The surface our binder covers is made largely of loops, with a proline-rich stretch, a little helix and strand, and a scattering of charged side chains. It belongs to ribosomal RNA small subunit methyltransferase D from Lentisphaerota, possibly just one domain of it. The binder is a nanobody of 120 residues, numbered sequentially along the chain. Every structure here is computed, and every effect on binding is a model's estimate, not a measurement.

Here is the target: MEILGGLAKGIPLKVPSGLTVRPTGVRSRRALFDMLGDLRGRSVMDLFAGSGALGLEAASRGAVRADFVEMSPAALSVIRSNLAKVEKFCPDCRFSVIAGKAPECFRQLAVRMPPPDLIFADPPYAESAELLSALLENEAFLGWAVPSTLIWELPDTRPSLKVFPKEWKLCAVRELGASRFLFVRRV

And here is the starting nanobody: EVQLVESGGGLVQAGGSLRLSCAASGFSISFGTTTWYRQAPGKEREWVAAIRRGGSISYADSVKGRFTISRDNSKNTVYLQMNSLKPEDTAVYYCNVIVIGANGRAREYWGQGTQVTVSS

Structure prediction before any mutation:
């Protein structure tokens, strides 16, 4: 698995123990970032960061801040290792690695950090719908993420969304590679 | 050379007001995102207010309705108007600017900080 474009193109990324990098996951990440284009000047947060691939790709594409939220100690170690390799090529990007569980972590994060422009979320597929609902209903996140665009990766073709809370708007759905991405914003 | 100069801190009674300034030189403040942070003794640094390059403004919940961030491009300065001050607002306030240069490279600048003390 590697950075697919930008300043750190070709830098290899480790994956956490027990995770498998699938070819469709790589194709979906490429398609997403090719669609997003140049991220110069943007701040990003990678909520279920895993290996950090989404946040690190954003940094390679010009993001000026990339923050990683992950609860697993093993994944945190991998994110820090991958970050150490990538940050050398992205001197204008500021990084932080935050041990925390979304959405509960926003009680503290919403105080510590301004809201980013983009929030990536690629949670475990089995829990994705429940986690999205919990995030969108979280009081701290709701009040904080006002200017943000949330980019939520869904399981491939399984319908899991019924109704968004009234405070949120589904702005777009994009089929990219074998993944579906929801673009969600505050109203 | 880029500089950020913070001013306007001081001692004020609870309920009072102060206006902090963050004056930039060496670049146009309108091309940057400015964030005010504060740090009280023994606490983690927290954000207070931000004004983005395009003019979009965000406030932390703890200051919403009491603080107003603004930008004066003619003076190359970002202001933080702080009203209805509470002892909990006592902190060193820092100005942070992230600017994208003409070459597309981002630069992050910090001021030295200005003390705000709110007495009860």
């Amino acid at each position: 698995m590697e950075i697919l474009g930008g300043l750190a193109k070709g830098i290899p990324l480790k994956v956490p123990s027990g995770l498998t990098v699938r070819p469709t996951g790589v194709r979906s990440r490429r398609a997403l970032f090719d669609m997003l284009g140049d991220l110069r000047g943007r701040s990003v947060m990678d909520l279920f960061a895993g290996s950090g691939a989404l946040g690190l790709e954003a940094a390679s594409r010009g993001a000026v801040r990339a923050d990683f939220v992950e609860m697993s100690p093993a994944a945190l170690s991998v994110i820090r290792s991958n970050l150490a390799k990538v940050e050398k090529f992205c001197p204008d990007c500021r990084f932080s690695v935050i041990a925390g569980k979304a959405p509960e972590c926003f009680r503290q994060l919403a105080v510590r950090m301004p809201p980013p422009d983009l929030i990536f979320a690629d949670p475990p597929y089995a829990e994705s719908a429940e986690l999205l609902s919990a995030l969108l209903e979280n009081e701290a996140f709701l009040g904080w993420a006002v200017p943000s665009t949330l980019i939520w990766e869904l399981p491939d073709t399984r319908p899991s969304l019924k109704v968004f809370p009234k405070e949120w708007k589904l702005c777009a759905v994009r089929e990219l590679g074998a993944s579906r991405f929801l673009f969600v914003r505050r109203v | 050379e880029v500089q950020l100069v913070e001013s306007g801190g001081g001692l004020v009674q609870a309920g009072g007001s102060l206006r902090l300034s963050c004056a930039a030189s060496g670049f146009s403040i309108s091309f940057g995102t400015t964030t005010w942070y504060r740090q009280a003794p023994g606490k983690e640094r927290e954000w207070v207010a931000a004004i983005r390059r395009g003019g979009s403004i965000s406030y932390a919940d703890s200051v919403k309705g009491r603080f107003t961030i603004s930008r004066d491009n003619s003076k190359n300065t970002v202001y933080l108007q702080m009203n209805s001050l509470k002892p909990e607002d006592t902190a060193v306030y820092y100005c942070n600017v992230i600017v994208i240069g003409a070459n597309g490279r981002a630069r992050e600048y910090w001021g030295q900080g200005t003390q705000v003390t709110v007495s009860s």

At the outset, the nanobody's framework and CDR2 cover the target between Ala110 and Asp117, while CDR3 reaches across to the target's Val64, Asp92 and Arg94. This is our working design, and each variant is built on whichever design holds that role at the time.

We begin with Glu108→Ala in CDR3, where the glutamate forms a salt bridge with the target's Arg94. Under this mutation, the predicted affinity moves sharply downward. The model cannot place the variant with confidence, so we have no new contacts to read. Alanine has no charge to offer the arginine, which suggests that the bridge helps anchor the loop. We keep the glutamate.

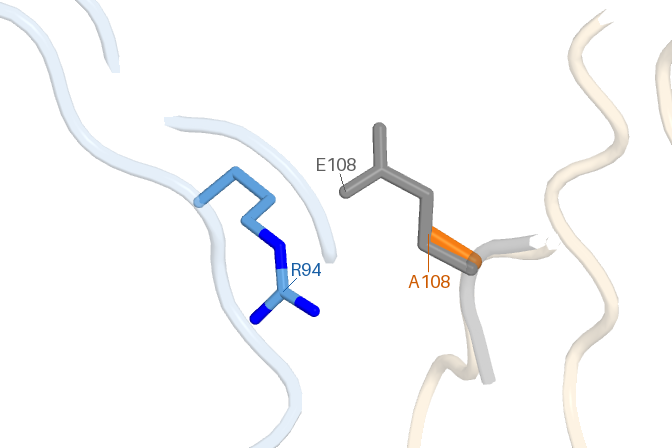
Glu108→Ala beside the target's Arg94, with the variant laid onto the earlier pose, the old side chain gray, the new one orange and the target blue. Throughout, dashed lines are the polar contacts of just the one model drawn; the text follows the consensus of the predictions, so the two can differ.

Next is Ile98→Tyr, also in CDR3, where the isoleucine rests against the target's Val64. This mutant should bind about as avidly as the working design. The tyrosine lies against the target's Arg94 instead, so one contact seems to substitute for another. Isoleucine stays.

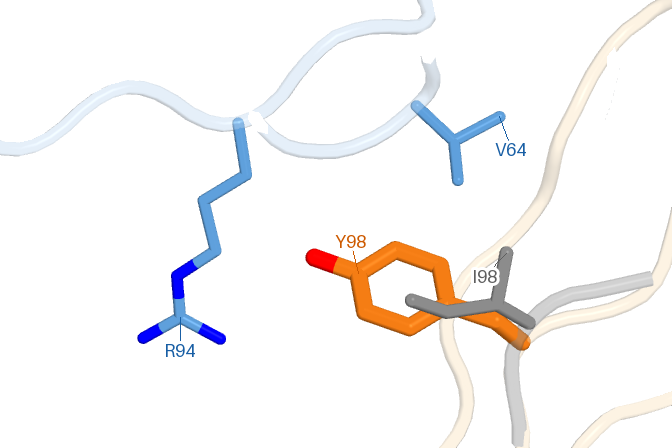
Ile98→Tyr with the target's Val64 and Arg94.

Now a pair, Ser56→Thr + Val99→Pro, in CDR2 and CDR3 respectively. Neither original residue has a consistent contact with the target. Here, predicted binding goes up. Thr56 grazes the target's Pro147, Pro99 makes no lasting contact, and the binder's Thr35 now leans on the target's Pro114. Proline may stiffen CDR3, or threonine's extra methyl may improve the fit, but we cannot divide the credit. Both mutations enter the working design.

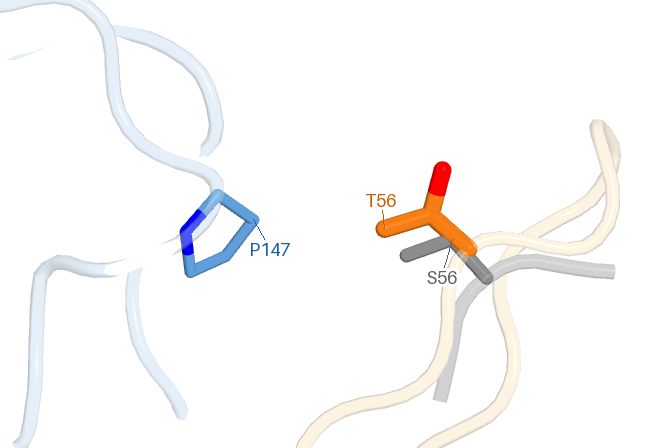
Ser56→Thr with the target's Pro147.

Back at the glutamate that lies along the target's Arg94 and pairs with its charge, we try Glu108→Asp. What this does in the model, basically, is leave binding about as it was. The shorter aspartate gives up the packing but keeps the salt bridge. Taken with the alanine result, that points to the negative charge mattering more than the length. We stay with glutamate.

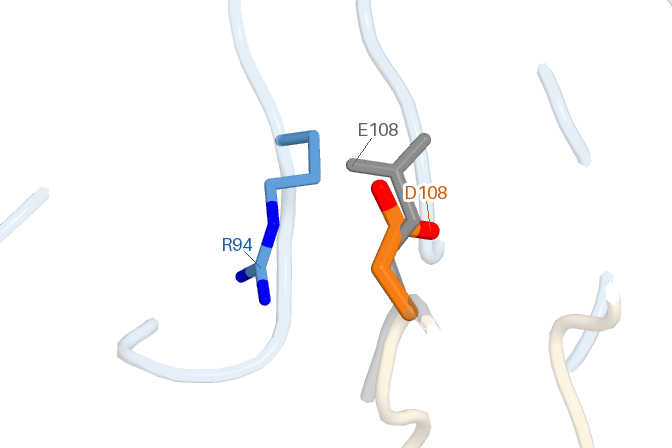
Glu108→Asp with the target's Arg94.

Take Gly104→Gln + Arg105→Tyr, at neighboring CDR3 positions. The glycine brushes the target's Arg40, and the arginine forms a salt bridge with the target's Asp92. Under this pair, the computed affinity moves downward. Neither new residue holds on to the target, and the binder's Ala106 loses the target's Val64. The missing bridge is a plausible cause, though the glutamine could also disturb the loop. Neither mutation is kept.

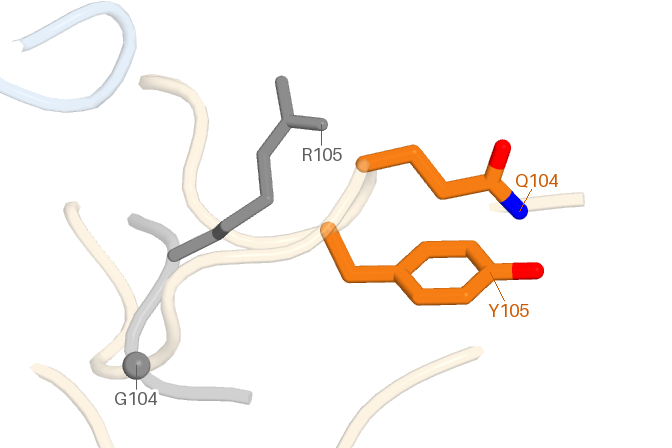
Gly104→Gln + Arg105→Tyr, with the old binder laid onto the new pose and no target residue near enough to draw.

Gly104→Ser changes only that glycine, with its light touch on the target's Arg40. The mutant should bind much as the working design does. Serine skims the target's Asp92, and the binder's Arg53 gains a hydrogen bond to the backbone of the target's Arg40. Meanwhile, the binder's Tyr37 and Ala106 lose the target's Pro114 and Val64, respectively. Gains and losses may roughly cancel, and glycine remains.

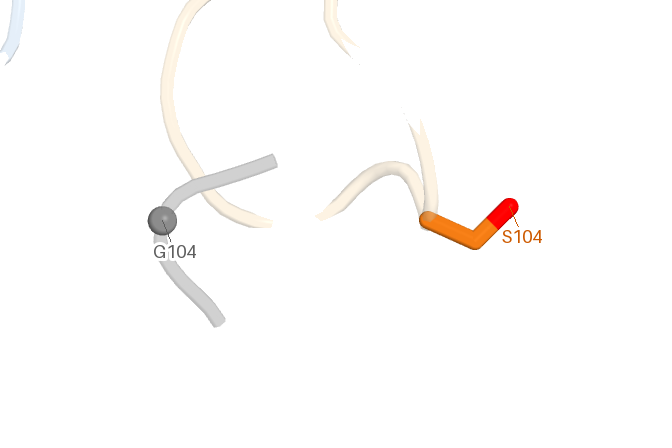
Gly104→Ser, with the old binder laid onto the new pose and no target residue within drawing range.

Over in CDR2, consider Arg52→Gly. This arginine does three things to the target: it hydrogen bonds to the backbone of Pro115, forms a salt bridge with Asp117 and rests against Pro147. With this mutation, modelled binding goes down. Glycine keeps none of those contacts, presumably because it takes a long, charged side chain to span them. The arginine stays.

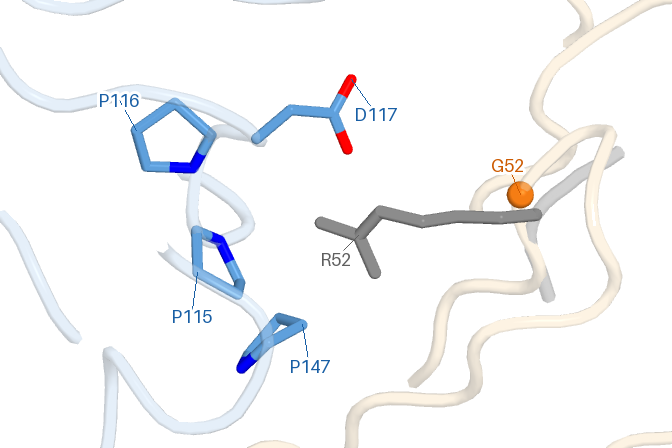
Arg52→Gly with the target's Pro115, Pro116, Asp117 and Pro147.

We move to CDR1 for Phe31→Ser, where the phenylalanine has no regular partner on the target. What the mutation does is boost predicted binding. Serine has no partner either, so the contacts do not explain the gain. Trading a bulky ring for a small polar group might let the loop settle differently, but that is conjecture. Ser31 joins the working design.

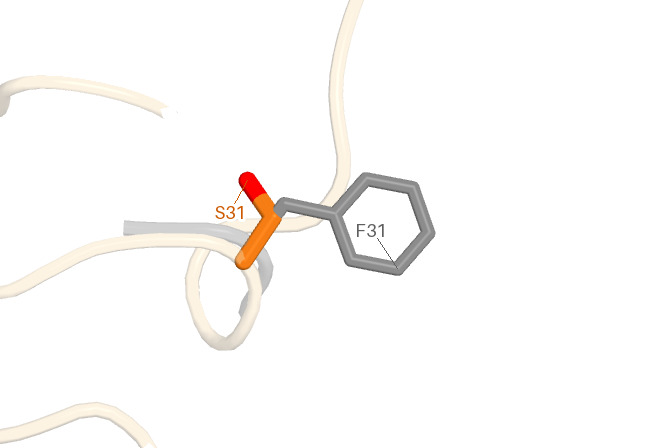
Phe31→Ser, with no target residue close enough to show.

Ile98→Pro returns us to the CDR3 side chain that sits against the target's Val64. Under this mutation, the expected affinity falls steeply. The proline makes no sustained contact, and the binder's Ile100 comes away from the target's Gly41. Proline restricts the backbone and lacks an amide hydrogen, and here it sits right beside our Pro99. Since tyrosine was tolerated, a distorted loop seems likelier than a strict need for isoleucine. We leave this one behind.

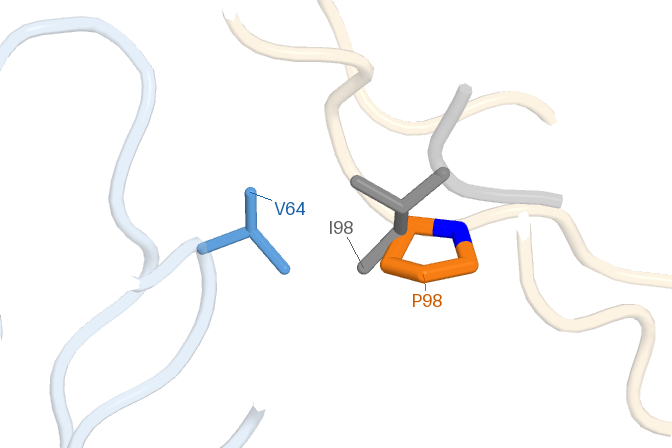
Ile98→Pro with the target's Val64.

Ser28→Thr adds a methyl group at a CDR1 position that does not engage the target. This mutant should bind more avidly than the working design. The threonine also stays clear of the interface, so the contacts offer no explanation. We carry Thr28 forward.

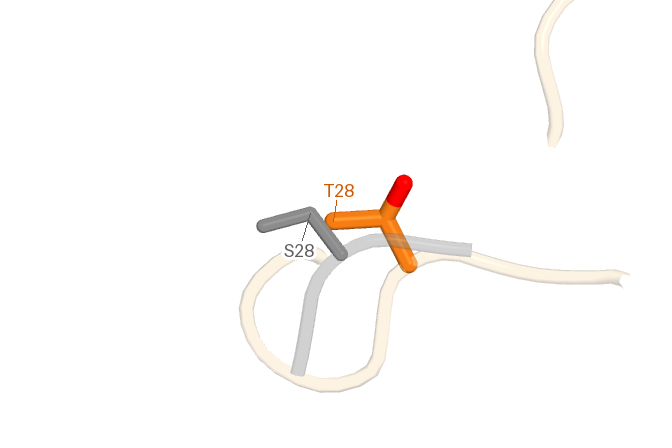
Ser28→Thr, with no target residue near enough to appear.

Now Gly104→Arg, where the glycine lightly touches the target's Arg40 and Asp92. In this case, predicted binding goes down a long way. The arginine only grazes the target's Pro91 and Asp92, forming no salt bridge despite the nearby acid. Serine was tolerated and the pair containing glutamine fared worse, so this part of the loop may prefer a small residue. We hold on to glycine.

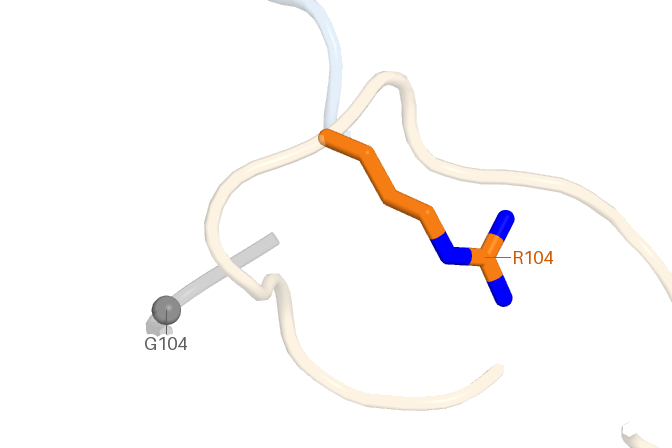
Gly104→Arg, with the old binder laid onto the new pose and no target residue close enough to include.

Ile98→Pro + Asn103→Ser alters two CDR3 residues, the isoleucine against the target's Val64 and an asparagine with no stable contact. What the pair does is greatly reduce modelled binding. This time the proline does reach the target's Val64, while Ser103 engages nothing and the binder's Ala106 loses the target's Asp92. Proline alone was already costly, so it is the likely culprit, probably through loop shape, given that its own contact survives. Both mutations are dropped.

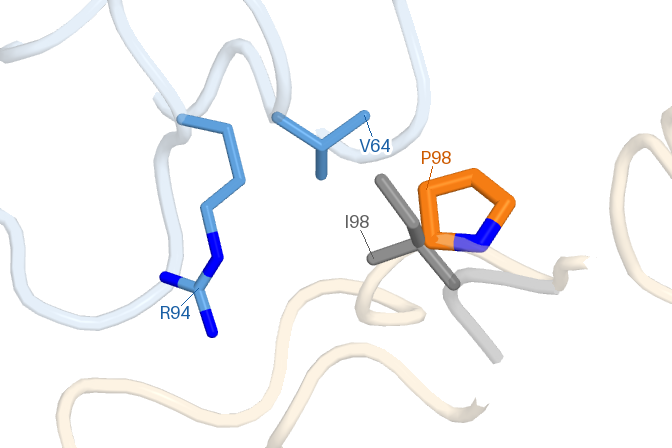
Ile98→Pro with the target's Val64 and Arg94.

In CDR2 we try Ser58→Thr, where the serine nestles against the target's Pro115. Under this mutation, the computed affinity drops sharply. Threonine touches both Pro115 and Pro147 on the target, but the binder's Lys64 loses a hydrogen bond to the backbone of the target's Gly143, and the binder's Ala106 parts from the target's Asp92. The extra methyl may crowd a snug spot and shift the whole nanobody. Serine stays.

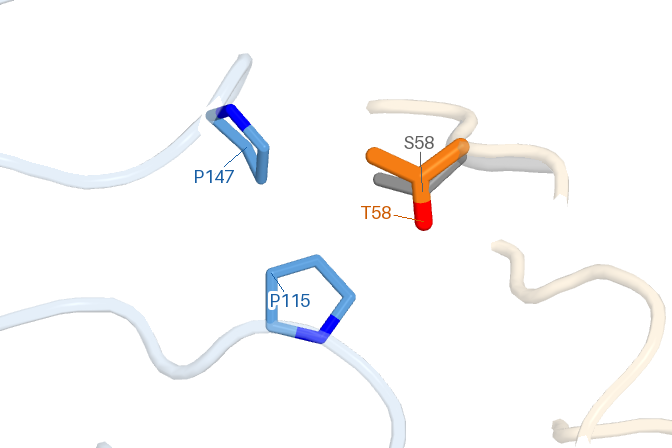
Ser58→Thr with the target's Pro115 and Pro147.

Arg52→Gln revisits the CDR2 arginine that links the target's Pro115, Asp117 and Pro147. This mutant should bind far less avidly than the working design. Glutamine manages only a hydrogen bond to the target's Asp117. As with glycine, the loss of charge and reach is the likely problem, and a neutral polar group does not appear to make up for it. We retain arginine.

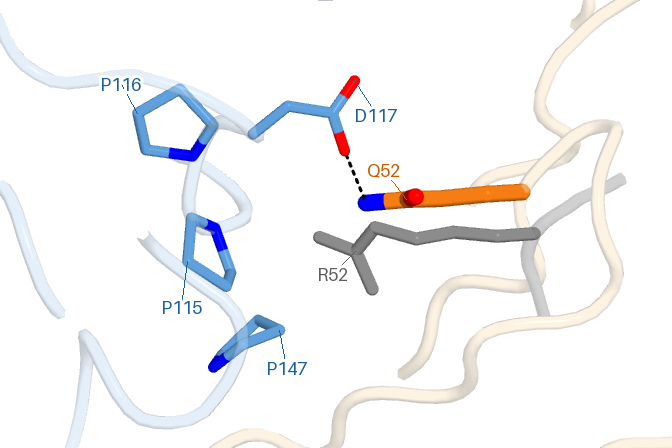
Arg52→Gln with the target's Pro115, Pro116, Asp117 and Pro147.

Ser58→Asp puts a charge on the CDR2 position that rests against the target's Pro115. Here, predicted binding goes down heavily, and the model finds no reliable placement for the variant. A carboxylate is probably a poor neighbor for proline rings, and with threonine also disfavored, the site seems to suit something small and neutral. The working design is unchanged.

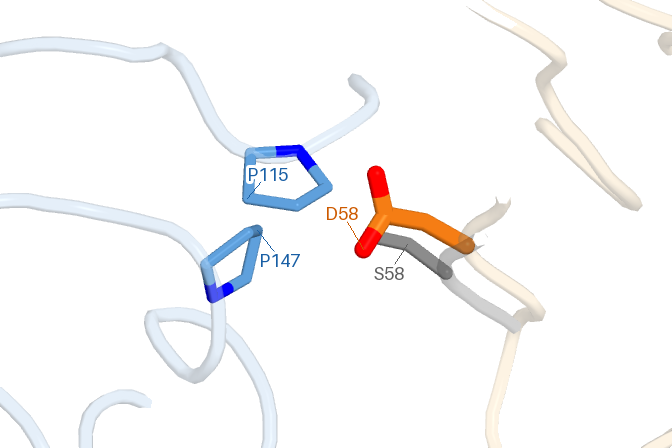
Ser58→Asp with the target's Pro115 and Pro147.

The best design overall therefore carries Ser28→Thr + Phe31→Ser + Ser56→Thr + Val99→Pro. It is predicted to bind far better than the starting nanobody, and the model is confident about its interface.

Its sequence is: EVQLVESGGGLVQAGGSLRLSCAASGFTISSGTTTWYRQAPGKEREWVAAIRRGGTISYADSVKGRFTISRDNSKNTVYLQMNSLKPEDTAVYYCNVIPIGANGRAREYWGQGTQVTVSS

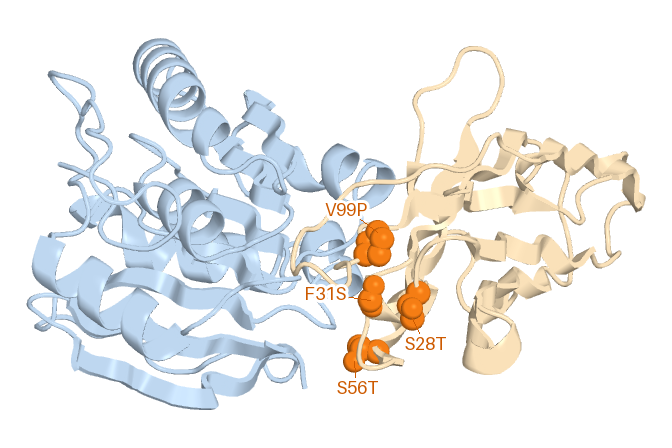
The whole final complex, with the target pale blue, the binder pale orange and the side chains that differ from the start as orange spheres.

So what does this target want? The modelled interface centers on the binder's Trp47, which hydrogen bonds to the target backbone at Ala110, Val111 and Met113 and lies against Pro114, Pro115 and Trp144. Around it, the binder's Thr35 and Tyr37 meet the target's Pro114, its Glu46 meets Val111, and its Glu44 pairs with Arg112. None of these binder positions was varied, so their importance is inferred from structure alone.

At the positions we did vary, the predictions favor arginine at binder position 52 for the target's Asp117, and either acidic residue at 108 for the target's Arg94. They also lean toward arginine at 105 for the target's Asp92, though it was only changed in a pair. They favor serine at 58, glycine or serine at 104, and isoleucine or tyrosine at 98. They argue against removing those salt bridges, enlarging 58, placing a long side chain at 104 or putting proline at 98. The predicted gains come from keeping that core intact while adjusting loop residues that touch the target little or not at all.